Researcher: The target is a bacterial acylphosphatase: METMHLLISGKVQGVFFRETSRRLAEKLHINGWIKNCADGKVEAVVTGDKSEVEQFIEFCKTGPERAFVEKVEVSKREKTDFKKFEVIRNH

The starting nanobody, numbered sequentially along its chain, is: QLQLVESGGGLVQAGGSLRLSCTASGSYSTMGWFRQGPGKEREFVASIRTSDGSTYYVDSVKGRFTISRDNAKNTLYLQMNSLKSEDTAVYYCAARPPGPFSVYTHWGKGTRVTVSS

This is the structural model for those sequences.
């Protein structure tokens, strides 16, 4: 189990990125959260088994079909257990 | 099987132009160009969605590079104008097959672009 922080740049908002990521997280048994940032990026923190987290990160490098991902910045975080994968919509 | 073959790289003076080509076999939802400069990580340059021709460019190449695709030849192009020394890199063609969770799974071997002053 590991926890990773992702910052995703490109045409990544308004393209179903958060909902598509939630669906993938469910299939991969990943918990955490994902949100749109004010600067147009998407930010996520994900906890799961190493191989599943790697698959989730590889997806984020491409994004859903309507997205155009420019960059994904990945950093390791102190392990954090989450109860679910939450799409955060309040900013 | 999906195969990507790049061509068109070379040595060019700053301010000059090059056109990269990538011939492909198979079906893709998105094709794109990535590059890796000396001592740097591979970075996104531009991509095109095959269904509607929508394009996206990293800011550093907007107005100078144009991505396009010839559907009949299944060929992806990158027209690079006003080249700068920081554009020096190995350029990779990449393709994403159809599917809701698909990723760039197919990559060319790269074509080298060197921009001299």
């Amino acid at each position: 189990m590991e926890t990773m922080h992702l910052l995703i740049s490109g045409k990544v908002q308004g393209v179903f990125f958060r909902e598509t990521s939630r669906r993938l997280a469910e299939k991969l048994h990943i918990n955490g959260w994902i949100k749109n940032c004010a600067d147009g990026k998407v930010e996520a923190v994900v906890t799961g088994d190493k191989s599943e987290v790697e698959q989730f990160i590889e997806f984020c490098k491409t994004g859903p079909e309507r997205a155009f991902v420019e960059k994904v910045e990945v950093s390791k975080r102190e392990k954090t257990d989450f109860k679910k994968f939450e799409v955060i919509r309040n900013h | 099987q999906l195969q990507l073959v790049e061509s068109g790289g070379g040595l060019v003076q700053a301010g000059g132009s090059l056109r990269l080509s990538c011939t492909a076999s198979g079906s893709y939802s998105t094709m794109g160009w990535f590059r890796q400069g000396p001592g740097k990580e591979r970075e996104f340059v531009a991509s095109i969605r095959t269904s509607d021709g929508s394009t996206y460019y990293v800011d550093s190449v907007k107005g100078r590079f144009t991505i396009s695709r010839d559907n009949a030849k299944n060929t992806l192009y990158l027209q690079m104008n006003s080249l700068k020394s920081e554009d020096t890199a190995v350029y990779y063609c990449a393709a994403r097959p159809p599917g809701p969770f698909s990723v760039y799974t197919h990559w060319g071997k790269g074509t080298r672009v060197t921009v001299s002053s």

Modeller: All structures and effects of mutations here are computed predictions, not measurements.

Researcher: What does S51M do to the nanobody?

Modeller: The mutant is predicted to bind far worse than the starting design, which remains the incumbent. Binder S51, in CDR2, only grazes the target's loop residue E65, and with methionine there is no reliable placement of the binder. There may be too little room for a longer side chain, but so light a contact doesn't settle the cause.

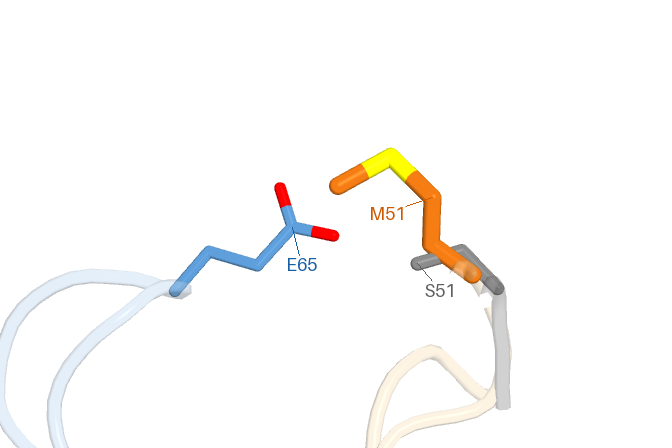
S51M overlaid on the earlier pose near target E65, with the old side chain gray, the new one orange and target residues blue. Only one of the repeated predictions is pictured each time, with dashes for its possible hydrogen bonds; the discussion ignores those that don't recur across predictions.

Researcher: And Y56F?

Modeller: Predicted binding is about the same, so the incumbent stays. Binder Y56, at the end of CDR2, lies against the target's strand residues G10, K11 and F68 and hydrogen-bonds to E70. Phenylalanine keeps the packing without that bond, while binder F101 loses contact with target K27. The ring appears to matter more than its hydroxyl.

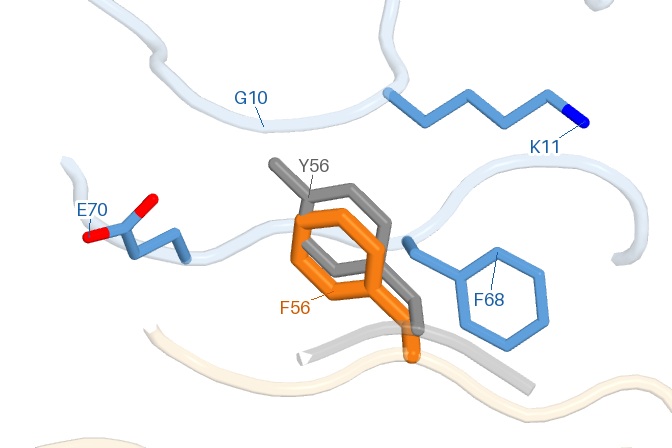
Y56F beside target G10, K11, F68 and E70.

Researcher: What about Y56D at the same position?

Modeller: That one is expected to bind far worse. It yields no trustworthy complex, so its contacts are unknown. Aspartate removes the ring that covers target G10, K11 and F68 and would put a negative charge near E70. Either change could be responsible.

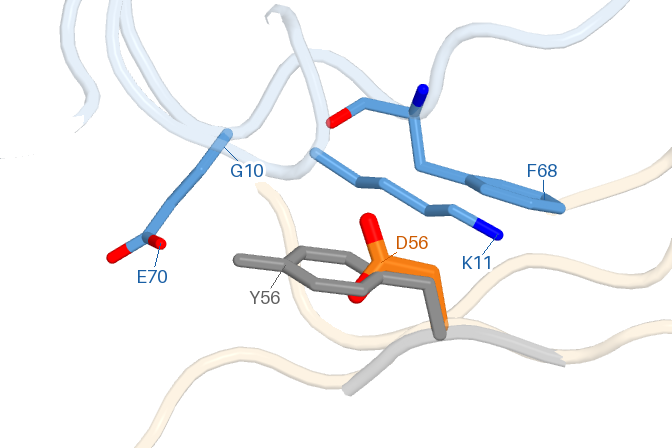
Y56D laid onto the earlier pose, with target G10, K11, F68 and E70.

Researcher: How does Y104L fare?

Modeller: It is predicted to bind much worse. Binder Y104, in CDR3, rests on the target's helix residue T62 and hydrogen-bonds to it through the backbone. The mutant's position on the target is uncertain. Leucine has the same backbone groups, so I infer that the tyrosine side chain matters, either for packing or for shaping the loop.

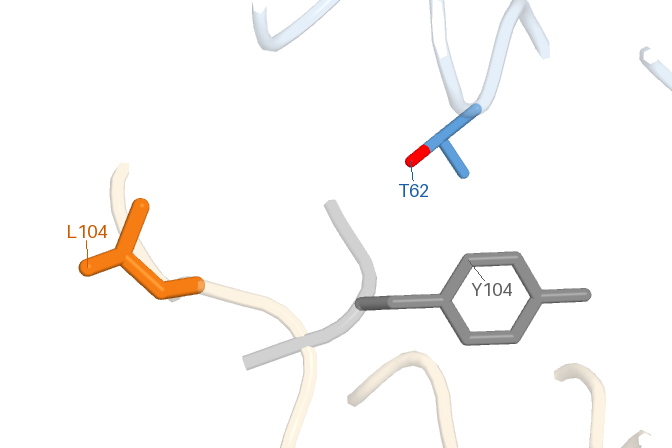
Y104L superimposed on the earlier pose beside target T62.

Researcher: What happens with R49G?

Modeller: Modelled binding is far worse. In the incumbent, R49 of CDR2 hydrogen-bonds to the backbone of target E65 and leans on F68. Glycine has no side chain to do either job and may also loosen CDR2, which could explain why no dependable arrangement emerges.

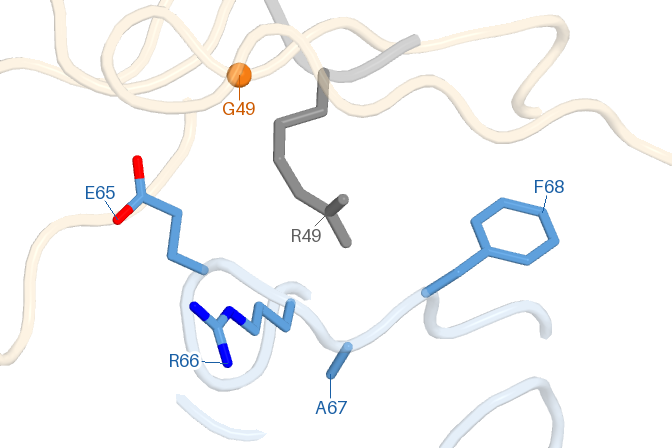
R49G with target E65, R66, A67 and F68.

Researcher: And R96E?

Modeller: This mutant is also predicted to bind far worse. Binder R96, in CDR3, touches target T62 and hydrogen-bonds to the backbone of G63 and P64. Glutamate cannot donate hydrogen bonds to backbone carbonyls, and nearby target E65 might repel it. That is an inference, as the mutant cannot be placed with confidence.

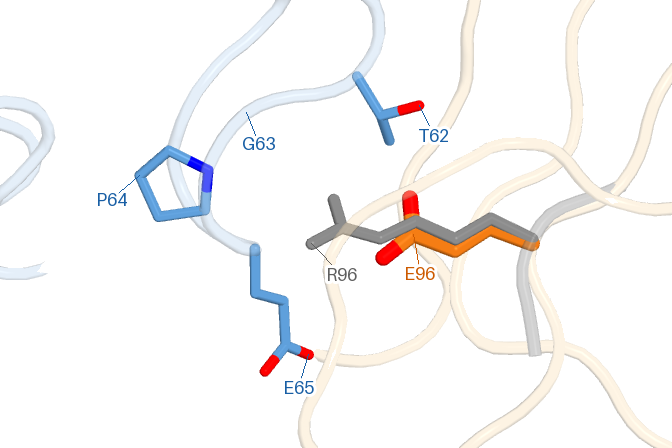
R96E overlaid on the earlier pose, with target T62, G63, P64 and E65.

Researcher: Returning to position 104, what does Y104T give?

Modeller: Much worse predicted binding. Tyrosine's packing and backbone bond at target T62 give way to an unresolved interface. Neither a small hydroxyl-bearing residue nor hydrophobic leucine replaces it, which suggests a need for the large aromatic ring.

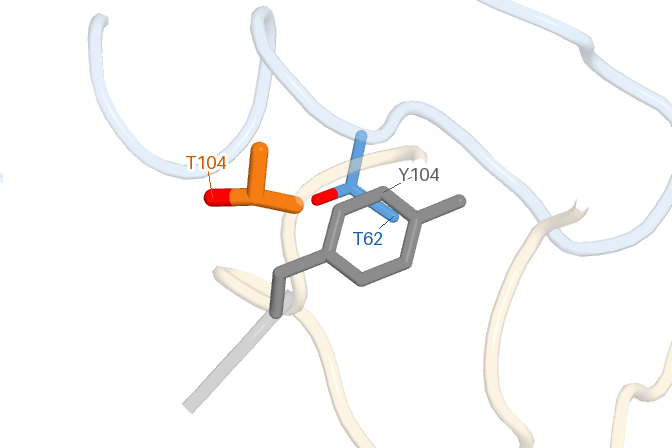
Y104T next to target T62.

Researcher: How does R96H compare with the incumbent?

Modeller: It is computed to bind far worse, with no credible binding geometry. Histidine is shorter than arginine and mostly neutral, so it probably cannot maintain the bonds to target G63 and P64. Taken with glutamate, this points to arginine's reach, donor groups and charge as the useful features.

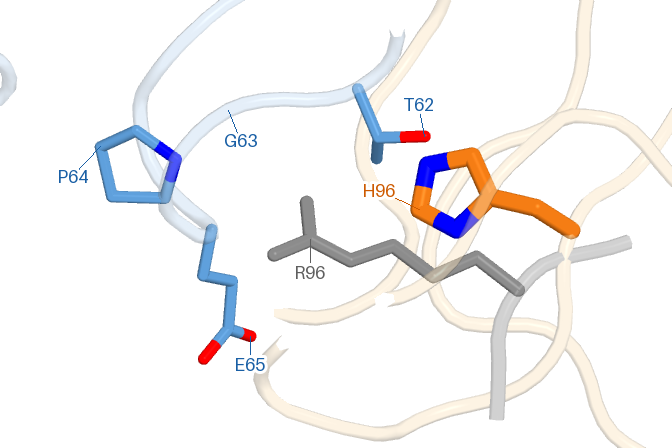
R96H with target T62, G63, P64 and E65.

Researcher: What about T30R?

Modeller: T30R is predicted to bind better and becomes the incumbent. Binder T30, in CDR1, has no consistent contact with the target, whereas arginine hydrogen-bonds to the backbone of E65 and A67 and lies against F68. Its length seems to bring donors within reach of the target loop's carbonyls. Binder Y104 loses its backbone bond to target T62, apparently an affordable cost.

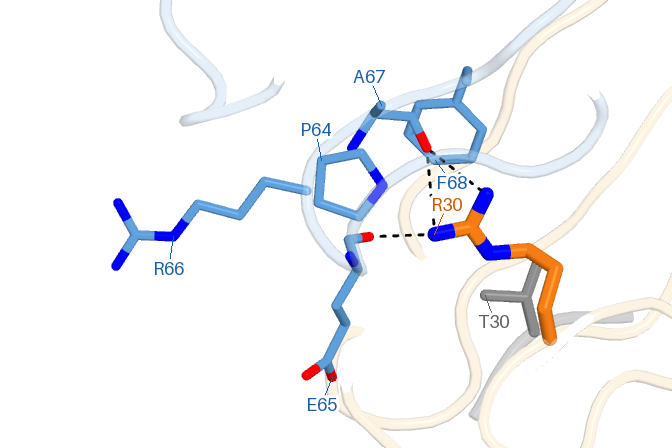
T30R alongside target P64, E65, R66, A67 and F68.

Researcher: With T30R in place, what does P100N do?

Modeller: The prediction is for far worse binding. Binder P100, in CDR3, just brushes the target's helix residues T20 and F59, and the asparagine mutant has no well-defined placement. Those faint contacts explain little. A polar amide may suit the surroundings of F59 poorly, or it may alter the loop's shape.

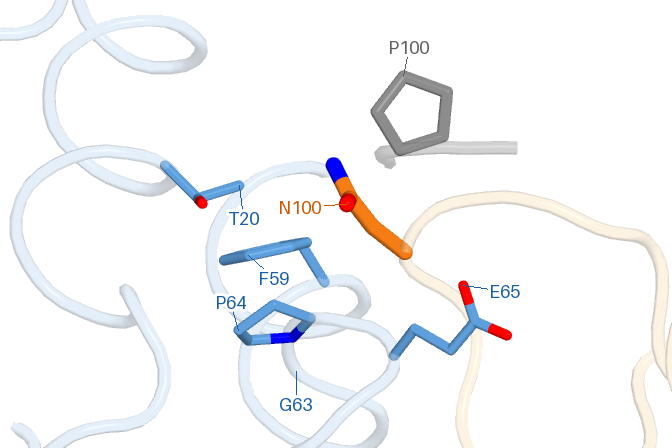
P100N with target T20, F59, G63, P64 and E65.

Researcher: And S102L, further along that loop?

Modeller: It is expected to bind much worse. In the incumbent, S102 makes a backbone hydrogen bond to target T62, but the mutant's interface is too uncertain to read. Leucine could in principle keep a backbone bond, so crowding or a distorted CDR3 seems the likelier cause.

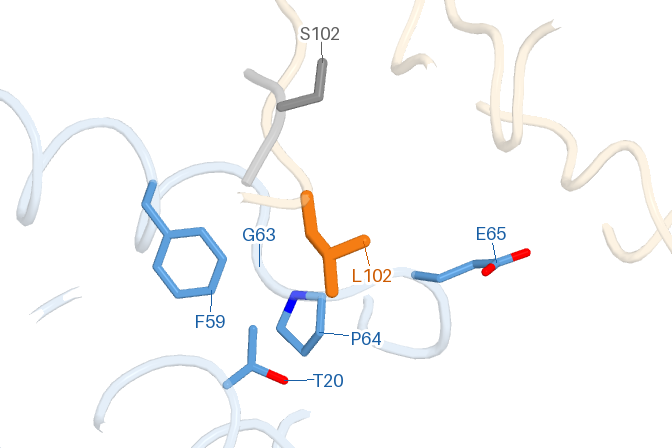
S102L with target T20, F59, G63, P64 and E65.

Researcher: How does S54Y turn out?

Modeller: Predicted binding is worse, so serine stays. Binder S54, in CDR2, sits against target F68. Tyrosine preserves that contact and adds a hydrogen bond to target K11, so the contacts don't account for the decline. An extra bond does not guarantee a better interface.

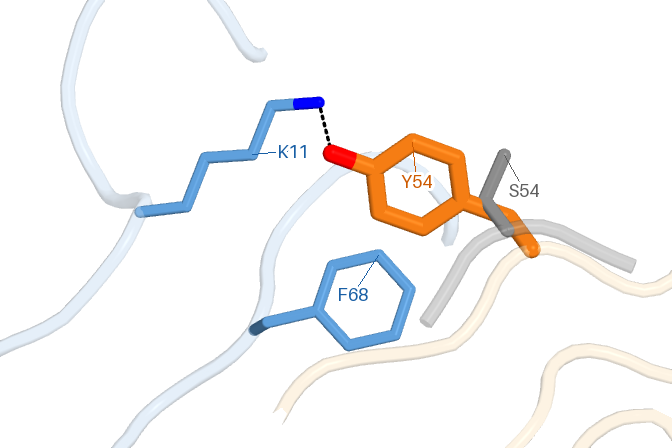
S54Y near target K11 and F68.

Researcher: What does Y56W give?

Modeller: Better predicted binding, making T30R/Y56W the incumbent. Like tyrosine, tryptophan covers target G10, K11 and F68 and hydrogen-bonds to E70, but it also packs against E70. The broader ring plausibly fits this strand surface more fully, with glycine leaving room for a flat group. Elsewhere, binder R96 gains a hydrogen bond to target T62, and binder V58 loses contact with E70.

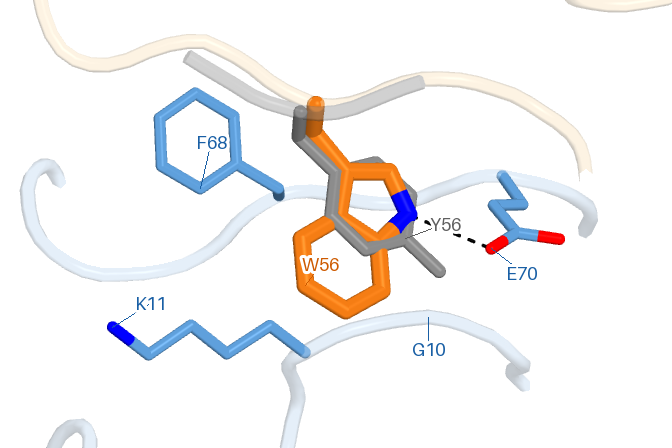
Y56W beside target G10, K11, F68 and E70.

Researcher: And P100V on that background?

Modeller: This mutant is predicted to bind better, and T30R/Y56W/P100V takes over as incumbent. Valine skims target T20 and F59 as proline does, and now R23 too, but such light contacts don't clearly explain the gain. Proline's rigidity is evidently not essential. Given the asparagine result, the position seems to prefer a compact nonpolar side chain.

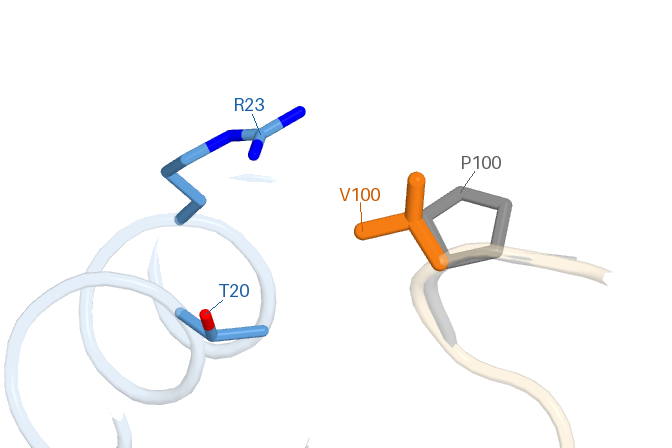
P100V near target T20 and R23.

Researcher: What happens with W56L?

Modeller: Binding is modelled as far worse, and tryptophan is kept. No convincing complex forms to show what becomes of the contacts with target G10, K11, F68 and E70. Leucine lacks both the flat ring and a side-chain donor. Since phenylalanine manages without a donor, the ring is probably the greater loss.

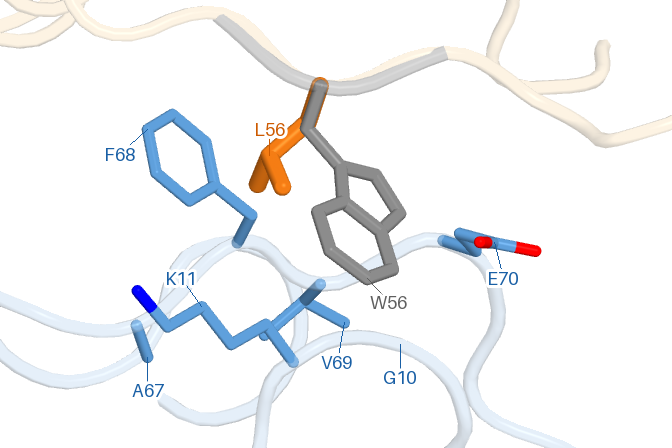
W56L laid onto the earlier pose, with target G10, K11, A67, F68, V69 and E70.

Researcher: How about V103S?

Modeller: It is predicted to bind far worse. Binder V103, in CDR3, nestles against the target's helix residues E58 and F59, while serine reaches only E58. Binder R49 also loses its bond to the backbone of target R66. Binder R96 gains a bond to the backbone of target G63, and binder S102 a backbone bond to target T62, but these apparently cannot make up for the losses, notably the nonpolar contact with F59.

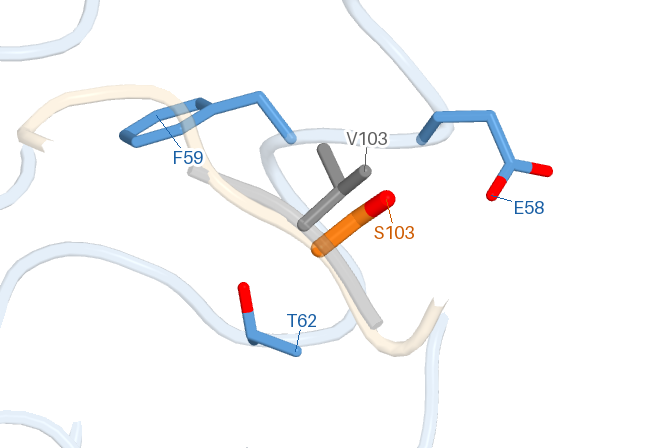
V103S with target E58, F59 and T62.

Researcher: Which design is best overall?

Modeller: T30R/Y56W/P100V, which is predicted to bind far better than the start and has a confidently modelled interface. Its sequence is: QLQLVESGGGLVQAGGSLRLSCTASGSYSRMGWFRQGPGKEREFVASIRTSDGSTWYVDSVKGRFTISRDNAKNTLYLQMNSLKSEDTAVYYCAARPPGVFSVYTHWGKGTRVTVSS

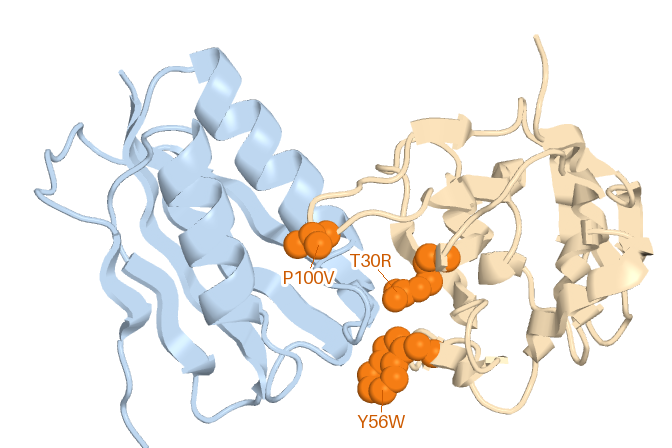
The whole final complex, with the target pale blue, the binder pale orange and the side chains from T30R/Y56W/P100V as orange spheres.

Researcher: So what does this target want from a binder?

Modeller: Along the target's stretch from T62 to A67, the predictions favor long, positively charged hydrogen-bond donors. Binder R30 and R49 engage the loop's backbone and both lie against target F68, while binder R96 bonds to T62 and, in the final design, forms a salt bridge with E65.

On the strand surface of G10, K11, F68 and E70, they favor an aromatic ring at binder position 56, with tryptophan the best of those tried. Binder F44 and S54 add packing on E70 and F68 respectively.

On the helices, they favor nonpolar and aromatic side chains from CDR3: valine at 100, valine at 103 against target E58 and F59, and tyrosine at 104 against T62. Binder F101 spans target T20, R23, L24 and F59, though no mutant tests it.

In the binder, the predictions argue against replacing the arginines at 49 and 96, removing the rings at 56 and 104, putting polar residues at 100 and 103, or swapping the serines at 51, 54 and 102 for bulky side chains.